# Design review: an antibody Fv against a SUI1 family protein

A glycine in a loop rich in basic residues was the landmark of this site on the target, a translation initiation factor SUI1 family protein from Parabasalia.

Target sequence: MSADPFKDADLPEDPFDDKDDPTVGVISEPVNEVHIRIQQRNGKKCLTLVQGLPPKLNLKKVMQYFKKNFCCNGTIVEDDAAGRVLQLTGDQRKVIADFLINEKICRKEQVKIHGVL

Starting Fv: VH: QVQLQESGPGLVKPSETLSLTCTVSGGSISNYDWSWIRQPPGKGLEWIGYIEFDGDTSYNPSLKSRVTISVDTAKNQFSLNLNSVTAADTAVYYCARFTISPVLDQPKWERSVVWGQGTPVTVSS VL: DIVMTQSPLSLPVTPGEPASMSCRSSQSLLNSNGINFLDWYLQKPGQSPQLLIYLASNRASGVSDRFSGSGSGTNFTLKISRVEAEDVGVYYCMQFFDDPYTFGPGTKVDIK

In silico complex, binder last:
């Protein structure tokens, strides 16, 4: 709603790119947790892993925003157990959590940050 | 239960290329880092390098001009090529998966390491 | 390169008694979050190495509580509270704080 990830190029684009959301009129509000973790590779390198993002979220656009604005690299992977997972280089936990909350993709209570901050 | 198995020739002539393959079973090769380690006869362990899940590599500087590590996702395998071998490259070669992950809901980390059985390689005329 | 040293290089032991060995690094293995990037491995005769202790002090899954690790920064200790015959082998410490990853020379544990 505020500064969106595309402010320089285009007018605001809803991070929920798929406007044909089948949850329109869905009664139960799902308890949907987003988990943000560090996977340490060694004493100097880590990855930030993000799982449990809303199914309708356009992860390609979100990843593009993260790469541009957090000066990192990343990839989107499918995992049988975890579903769609964003992997980003470095410790991006705080900036990702802030983005999800400030852009109203998630409520604060839905975002679970793991590992030592 | 991920298992790793090295394969390749046990004898390589000096100046030739040593080529080894590690087959991953009981799990996917995707989304992990994969390592090679060697142990010369009667000596300690030497890290050779790894390939990251995104294709980036890190090699021991003492070997980096001669070593290449690569992944074949379709075969669920990763490989080691070591060029221009000498008798000093005689060793048992291990493949391994080293991981470290946060423990959910706790301020701690968990490490998992899987080693292959090792394959002896002799460099001799 | 981070140089790893171990002492003693040879450790004869008596079953039922405690044993202790040390590992030193040429640089600190402690990161800004208080984590030490040091593992202990046991290589039994004719086998691949196996993880005993990770991140200096954490026992790997399936490892007997007779094994404990301690230390921080540049000094690390592995202890066996009561040595058993199956503990024979070479114990390696390994740093993975920075590339290239390096092993210590090993402590060979044998029954007297």

All structures and effects came from comparing computed models, and none was measured. H: and L: mark the binder's heavy and light chains, and target residues carry no prefix. Numbering is sequential along each chain.

At the start, that glycine, G43, formed backbone hydrogen bonds with L:F96 and L:F97. Nearby, H:E52 formed salt bridges with R41 and K45. Each variant was compared with the reference, the best design up to that point.

## 1. H:33, L:97 and L:99

The mutations were D to G at position H:33, F to I at L:97 and D to S at L:99. L:F97 had packed against G43 and K44, while both aspartates only grazed the loop. The variant was predicted to bind less tightly than the reference. L:I97 kept the backbone bond but lost the packing, suggesting that the ring mattered, although H:E52 also lost its bridge to K45.

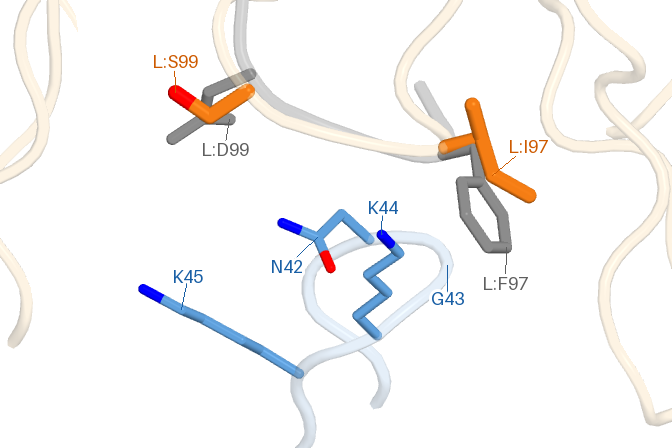
F to I at L:97 and D to S at L:99, with old side chains gray, new ones orange and target N42 through K45 blue. Only one of the repeated predictions is pictured each time, with dashes for its possible hydrogen bonds; some don't hold up in repeat predictions, and the text doesn't count them.

## 2. L:33, L:97 and L:101

This variant combined N to I at position L:33, F to R at L:97 and Y to Q at L:101. L:N33 had brushed V116, L:F97 lay against G43 and K44, and L:Y101 hydrogen-bonded to N42. Predicted affinity worsened sharply. No reliable pose emerged, so blaming the two lost rings, or a positive charge beside K44, remained conjecture.

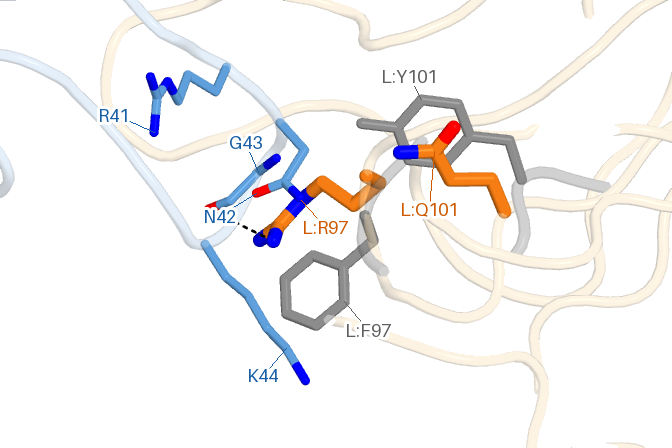
F to R at L:97 and Y to Q at L:101, with target R41 through K44.

## 3. H:31, H:107 and L:97

N to S at position H:31 came with P to L at H:107 and F to Y at L:97. H:N31 had rested on V77 and L:F97 on the loop, while H:P107 had no lasting contact. Engagement was judged likely to be preserved, and the reference stood. L:Y97 reproduced the phenylalanine's contacts, as a similar ring might, and H:S31 only skimmed V77.

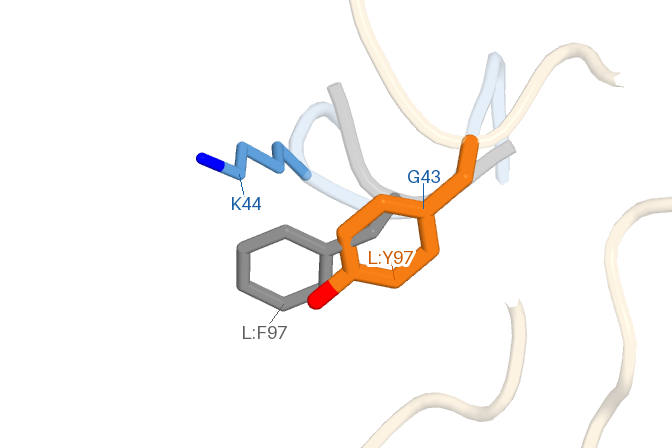
F to Y at L:97, with target G43 and K44.

## 4. H:102, L:97 and L:98

The mutations were P to F at position H:102, F to A at L:97 and D to Q at L:98. The proline had contacted Q39, the ring covered G43 and K44, and the aspartate paired with K44. Modeling suggested that the binder lost affinity. H:F102 and L:A97 made only glancing contacts, and L:Q98 touched K44 without a salt bridge. Any of these losses could have contributed.

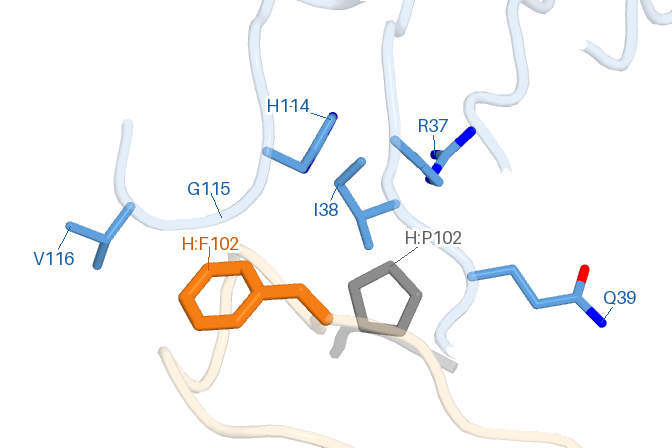
P to F at H:102, with target R37 through Q39 and H114 through V116.

## 5. H:102, L:37 and L:98

P to E at position H:102 joined F to V at L:37 and D to T at L:98. H:P102 had met Q39, L:F37 spanned Q40, N42 and G43, and L:D98 bridged to K44. Recognition was expected to deteriorate. H:E102 found no stable partner, L:V37 fell short of Q40, and L:T98 lost the bridge. Reduced packing and charge pairing were both plausible causes.

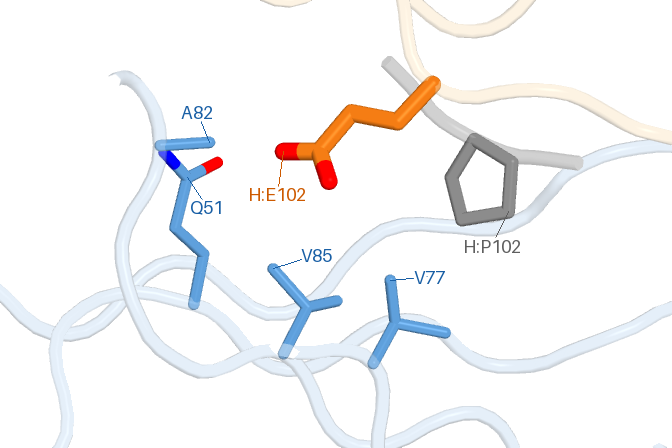
P to E at H:102, with the old binder overlaid on the new pose and target Q51, V77, A82 and V85.

## 6. H:102, H:109 and L:37

Here P to E at position H:102 accompanied W to L at H:109 and F to T at L:37. The old residues had together covered I38 through Q40, N42 and G43. The variant was predicted to hold the target less tightly than the reference. Its placement was too uncertain to read contacts from, though losing two broad aromatic surfaces may have hurt.

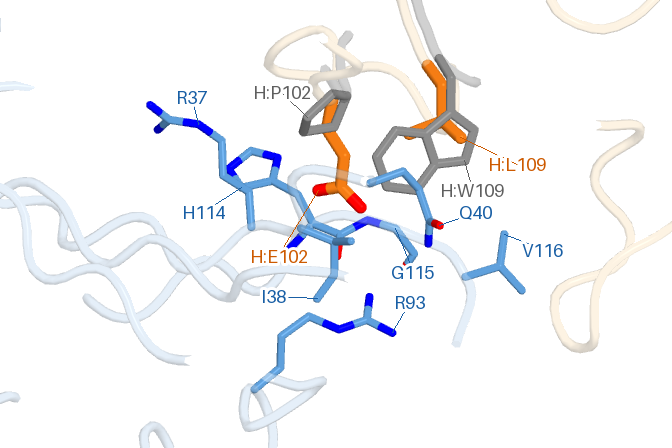
P to E at H:102 and W to L at H:109, with target residues including I38, Q40, R93 and H114.

## 7. L:37 and L:97

F to Y at position L:37 and F to P at L:97 altered two residues that had flanked G43. Computed affinity fell steeply, and the model gave no dependable pose. Proline may have distorted a backbone that bonded to G43, or the added hydroxyl may have crowded the loop, but neither mutation was tested alone.

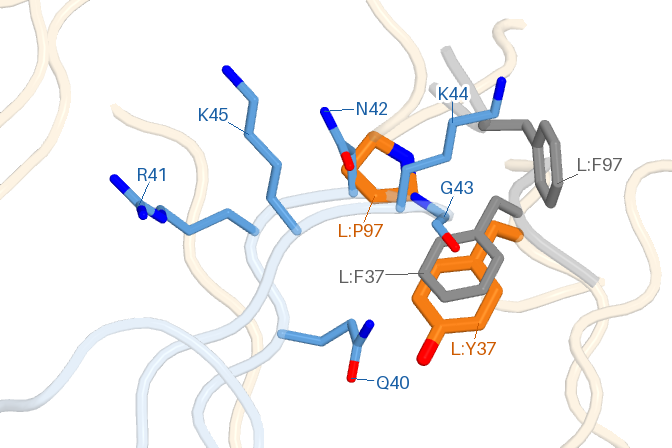
F to P at L:97 and F to Y at L:37, overlaid on the earlier pose with target Q40 through K45.

## 8. H:33, H:101 and L:97

The mutations were D to Y at position H:33, S to T at H:101 and F to Y at L:97. H:D33 had only brushed R41, as had H:S101 with Q39, while L:F97 held G43 and K44. Modeled engagement was enhanced, and this variant became the reference.

In a shifted pose, H:Y33 packed against R41 and H:T101 against Q39. H:I100 gained a backbone bond with Q40, and H:P102 reached H114 and G115, though some other contacts lapsed. Since L:Y97 kept the old contacts and had appeared in neutral variant 3, the heavy-chain pair seemed the likelier cause.

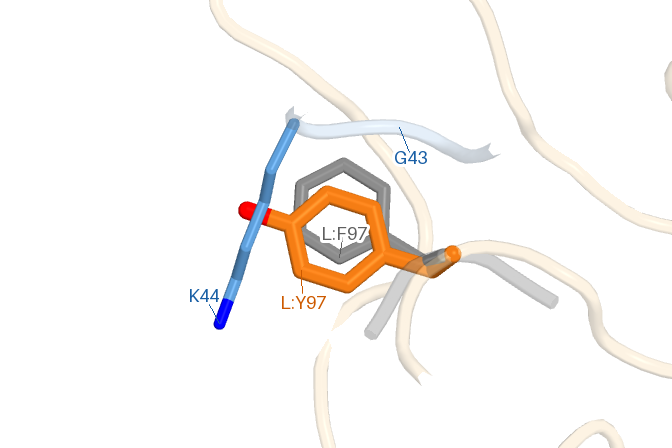
F to Y at L:97, with target G43 and K44.

## 9. H:30, H:31 and H:100

S to R at position H:30 came with N to G at H:31 and I to L at H:100. H:S30 had skimmed E78 and D79, H:N31 bonded to Q39, D79 and Q87, and H:I100 held Q40. Modeling suggested a gain in affinity, and all three were carried forward. H:L100 kept the Q40 contacts, H:G31 lost the hydrogen bonds and H:R30 had no steady partner, so the contacts did not explain the gain.

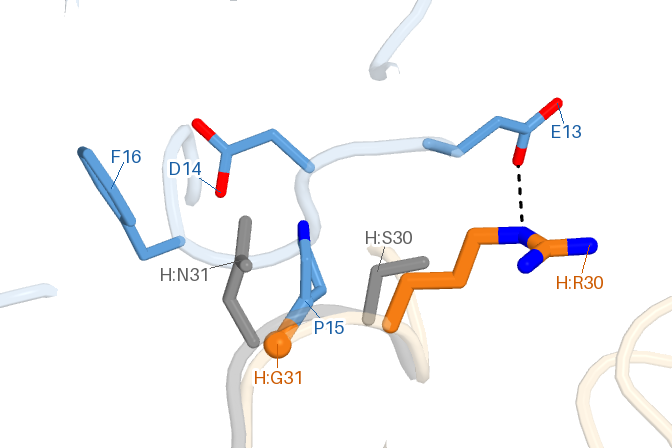
N to G at H:31 and S to R at H:30, with the old binder overlaid on the new pose and target E13 through F16.

## 10. H:30, H:100 and H:106

This variant made R to S at position H:30, L to I at H:100 and Q to E at H:106. H:R30 had been unengaged, H:L100 held Q40, and H:Q106 grazed G115 and V116. Recognition was predicted to decline. H:I100 kept the Q40 contacts and only faint ones changed at the other positions, leaving the cause unclear.

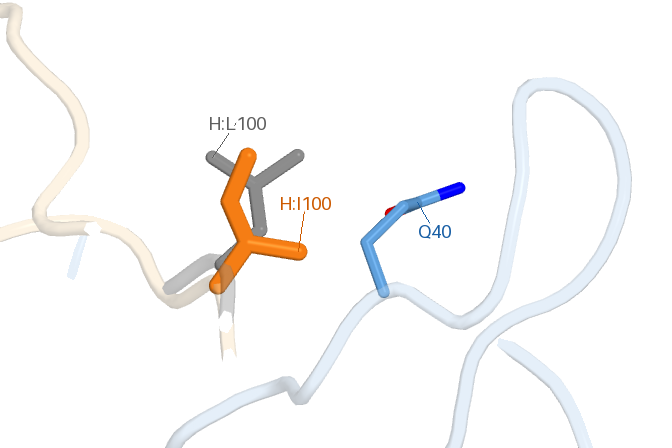
L to I at H:100, with target Q40.

## 11. H:27 and H:104

G to H at position H:27 was paired with L to H at H:104. Only the leucine had made firm contact, with K112 and H114. The variant was expected to bind about as well as the reference and was not adopted. H:H104 retained H114 alone and H:V103 lost a backbone bond with G115, perhaps offset by the restored bridge between H:E52 and K45.

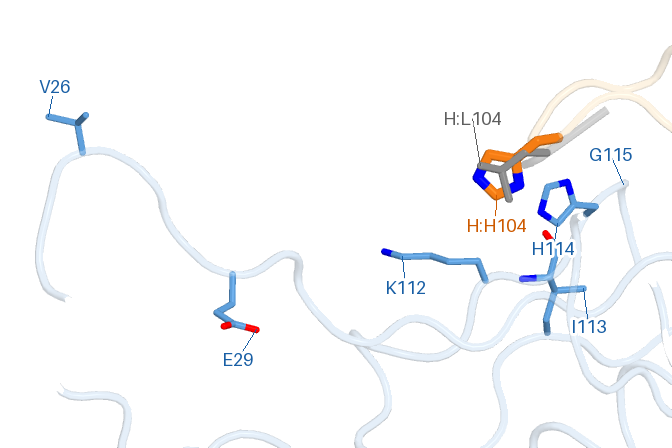
L to H at H:104, with target V26, E29 and K112 through G115.

## 12. H:33, H:53 and L:101

The mutations were Y to I at position H:33, F to R at H:53 and Y to F at L:101. H:Y33 had leaned on R41, H:F53 on V77, and L:Y101 bonded to the R41 backbone. Predicted engagement was preserved, and the reference stayed.

The pose moved, but H:I33 still met R41, H:R53 kept V77 and bonded to the E78 backbone, and L:F101 rested on N42. New salt bridges, H:R30 with D79 and H:D56 with R41, may have compensated for the lost hydroxyl bond.

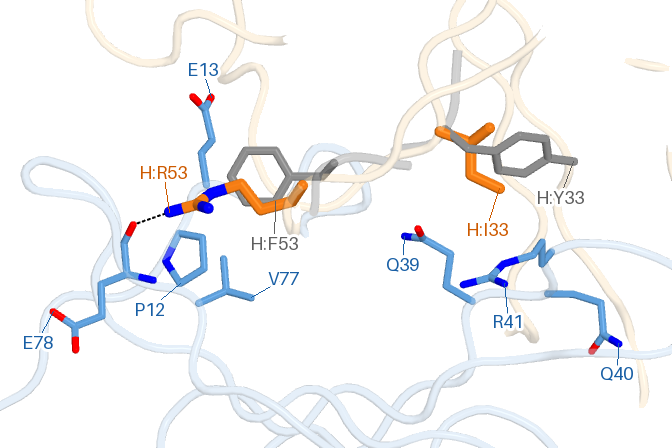
F to R at H:53 and Y to I at H:33, with target residues including R41, V77 and E78.

## 13. H:33 and H:100

Y to D at position H:33 and L to I at H:100 replaced residues packed against R41 and Q40, respectively. Modeling indicated a loss of affinity. H:D33 formed a salt bridge with R41, but the pose shifted, H:I100 lost the Q40 backbone bond, and H:P102 left I38 and H114. The new charge pairing apparently did not make up for those losses.

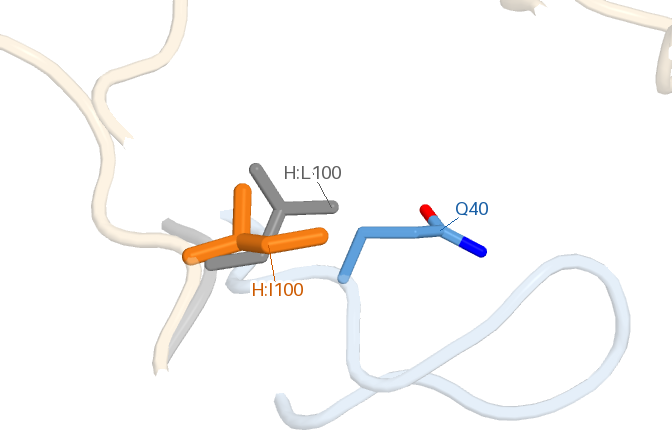
L to I at H:100, with the old binder overlaid on the new pose and target Q40.

## 14. H:56 and H:105

D to T at position H:56 accompanied D to E at H:105. H:D56 had lacked a lasting contact, and H:D105 lightly touched I113 through G115. Recognition was predicted to improve, making this the reference. H:T56 stayed unengaged, while H:E105 formed a backbone bond with I113. Better pairing with that strand was a plausible reason, though the mutations were not separated.

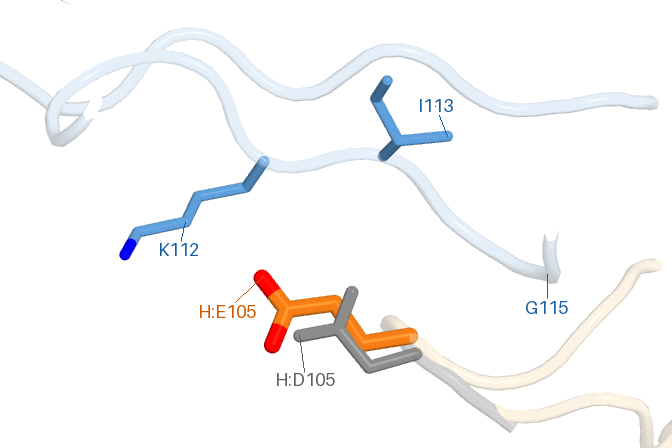
D to E at H:105, with target K112, I113 and G115.

## 15. H:31 and L:96

The mutations were G to A at position H:31 and F to L at L:96, whose backbones had bonded to Q39 and G43, respectively. The variant was predicted to bind more weakly than the reference. L:L96 kept its bond, whereas H:A31 lost the one to Q39. That loss or the missing ring may have been responsible.

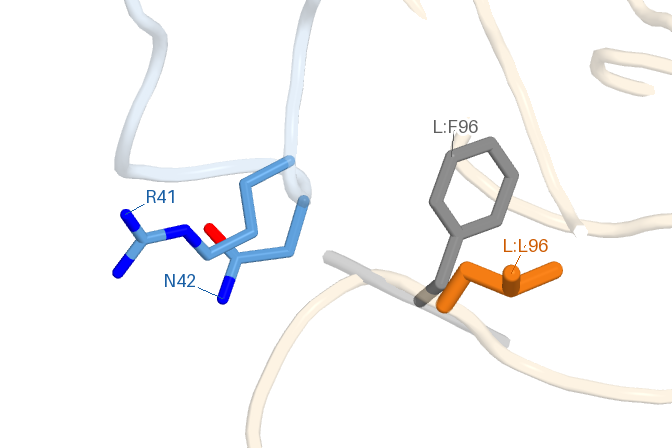
F to L at L:96, with target R41 and N42.

## What the target wants from a binder

Variant 14 was the best design, predicted to bind far better than the start and with a confidently modeled interface. It carried H:R30, H:G31, H:Y33, H:T56, H:L100, H:T101, H:E105 and L:Y97.

Final Fv: VH: QVQLQESGPGLVKPSETLSLTCTVSGGSIRGYYWSWIRQPPGKGLEWIGYIEFDGTTSYNPSLKSRVTISVDTAKNQFSLNLNSVTAADTAVYYCARFTLTPVLEQPKWERSVVWGQGTPVTVSS VL: DIVMTQSPLSLPVTPGEPASMSCRSSQSLLNSNGINFLDWYLQKPGQSPQLLIYLASNRASGVSDRFSGSGSGTNFTLKISRVEAEDVGVYYCMQFYDDPYTFGPGTKVDIK

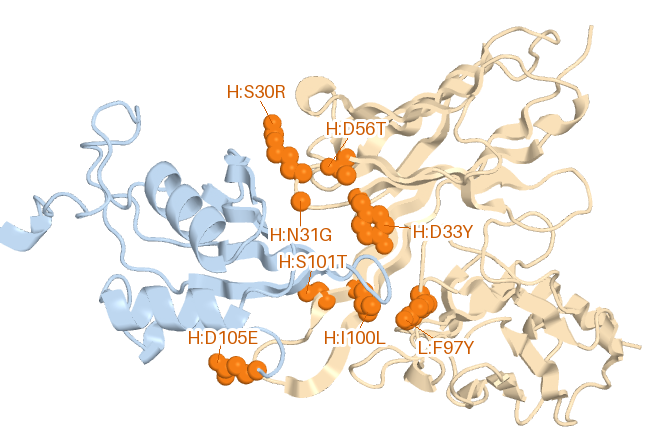
The final complex, with the target pale blue, the binder pale orange and side chains changed from the start as orange spheres.

The predictions favored enclosing the G43 loop, with backbone bonds from L:96 and L:97, phenylalanine at L:37, phenylalanine or tyrosine at L:97, and aspartate at L:98 facing K44. R41 paired with H:E52 and appeared to suit a bulky, uncharged neighbor at H:33.

They also favored a heavy-chain CDR3 bonded to the target's backbone, through H:L100 to Q40, H:T101 to I38, H:V103 to G115 and H:E105 to I113, with H:P102 and H:W109 packed against I38. Elsewhere, H:G31 bonded to Q39 and H:R30 paired with D79.

Because mutations always came in groups, each individual preference remained an inference. With that caveat, the predictions argued against removing the rings at L:37, L:96, L:97 or H:109, replacing H:P102, neutralizing L:D98, or returning to aspartate at H:33 and isoleucine at H:100.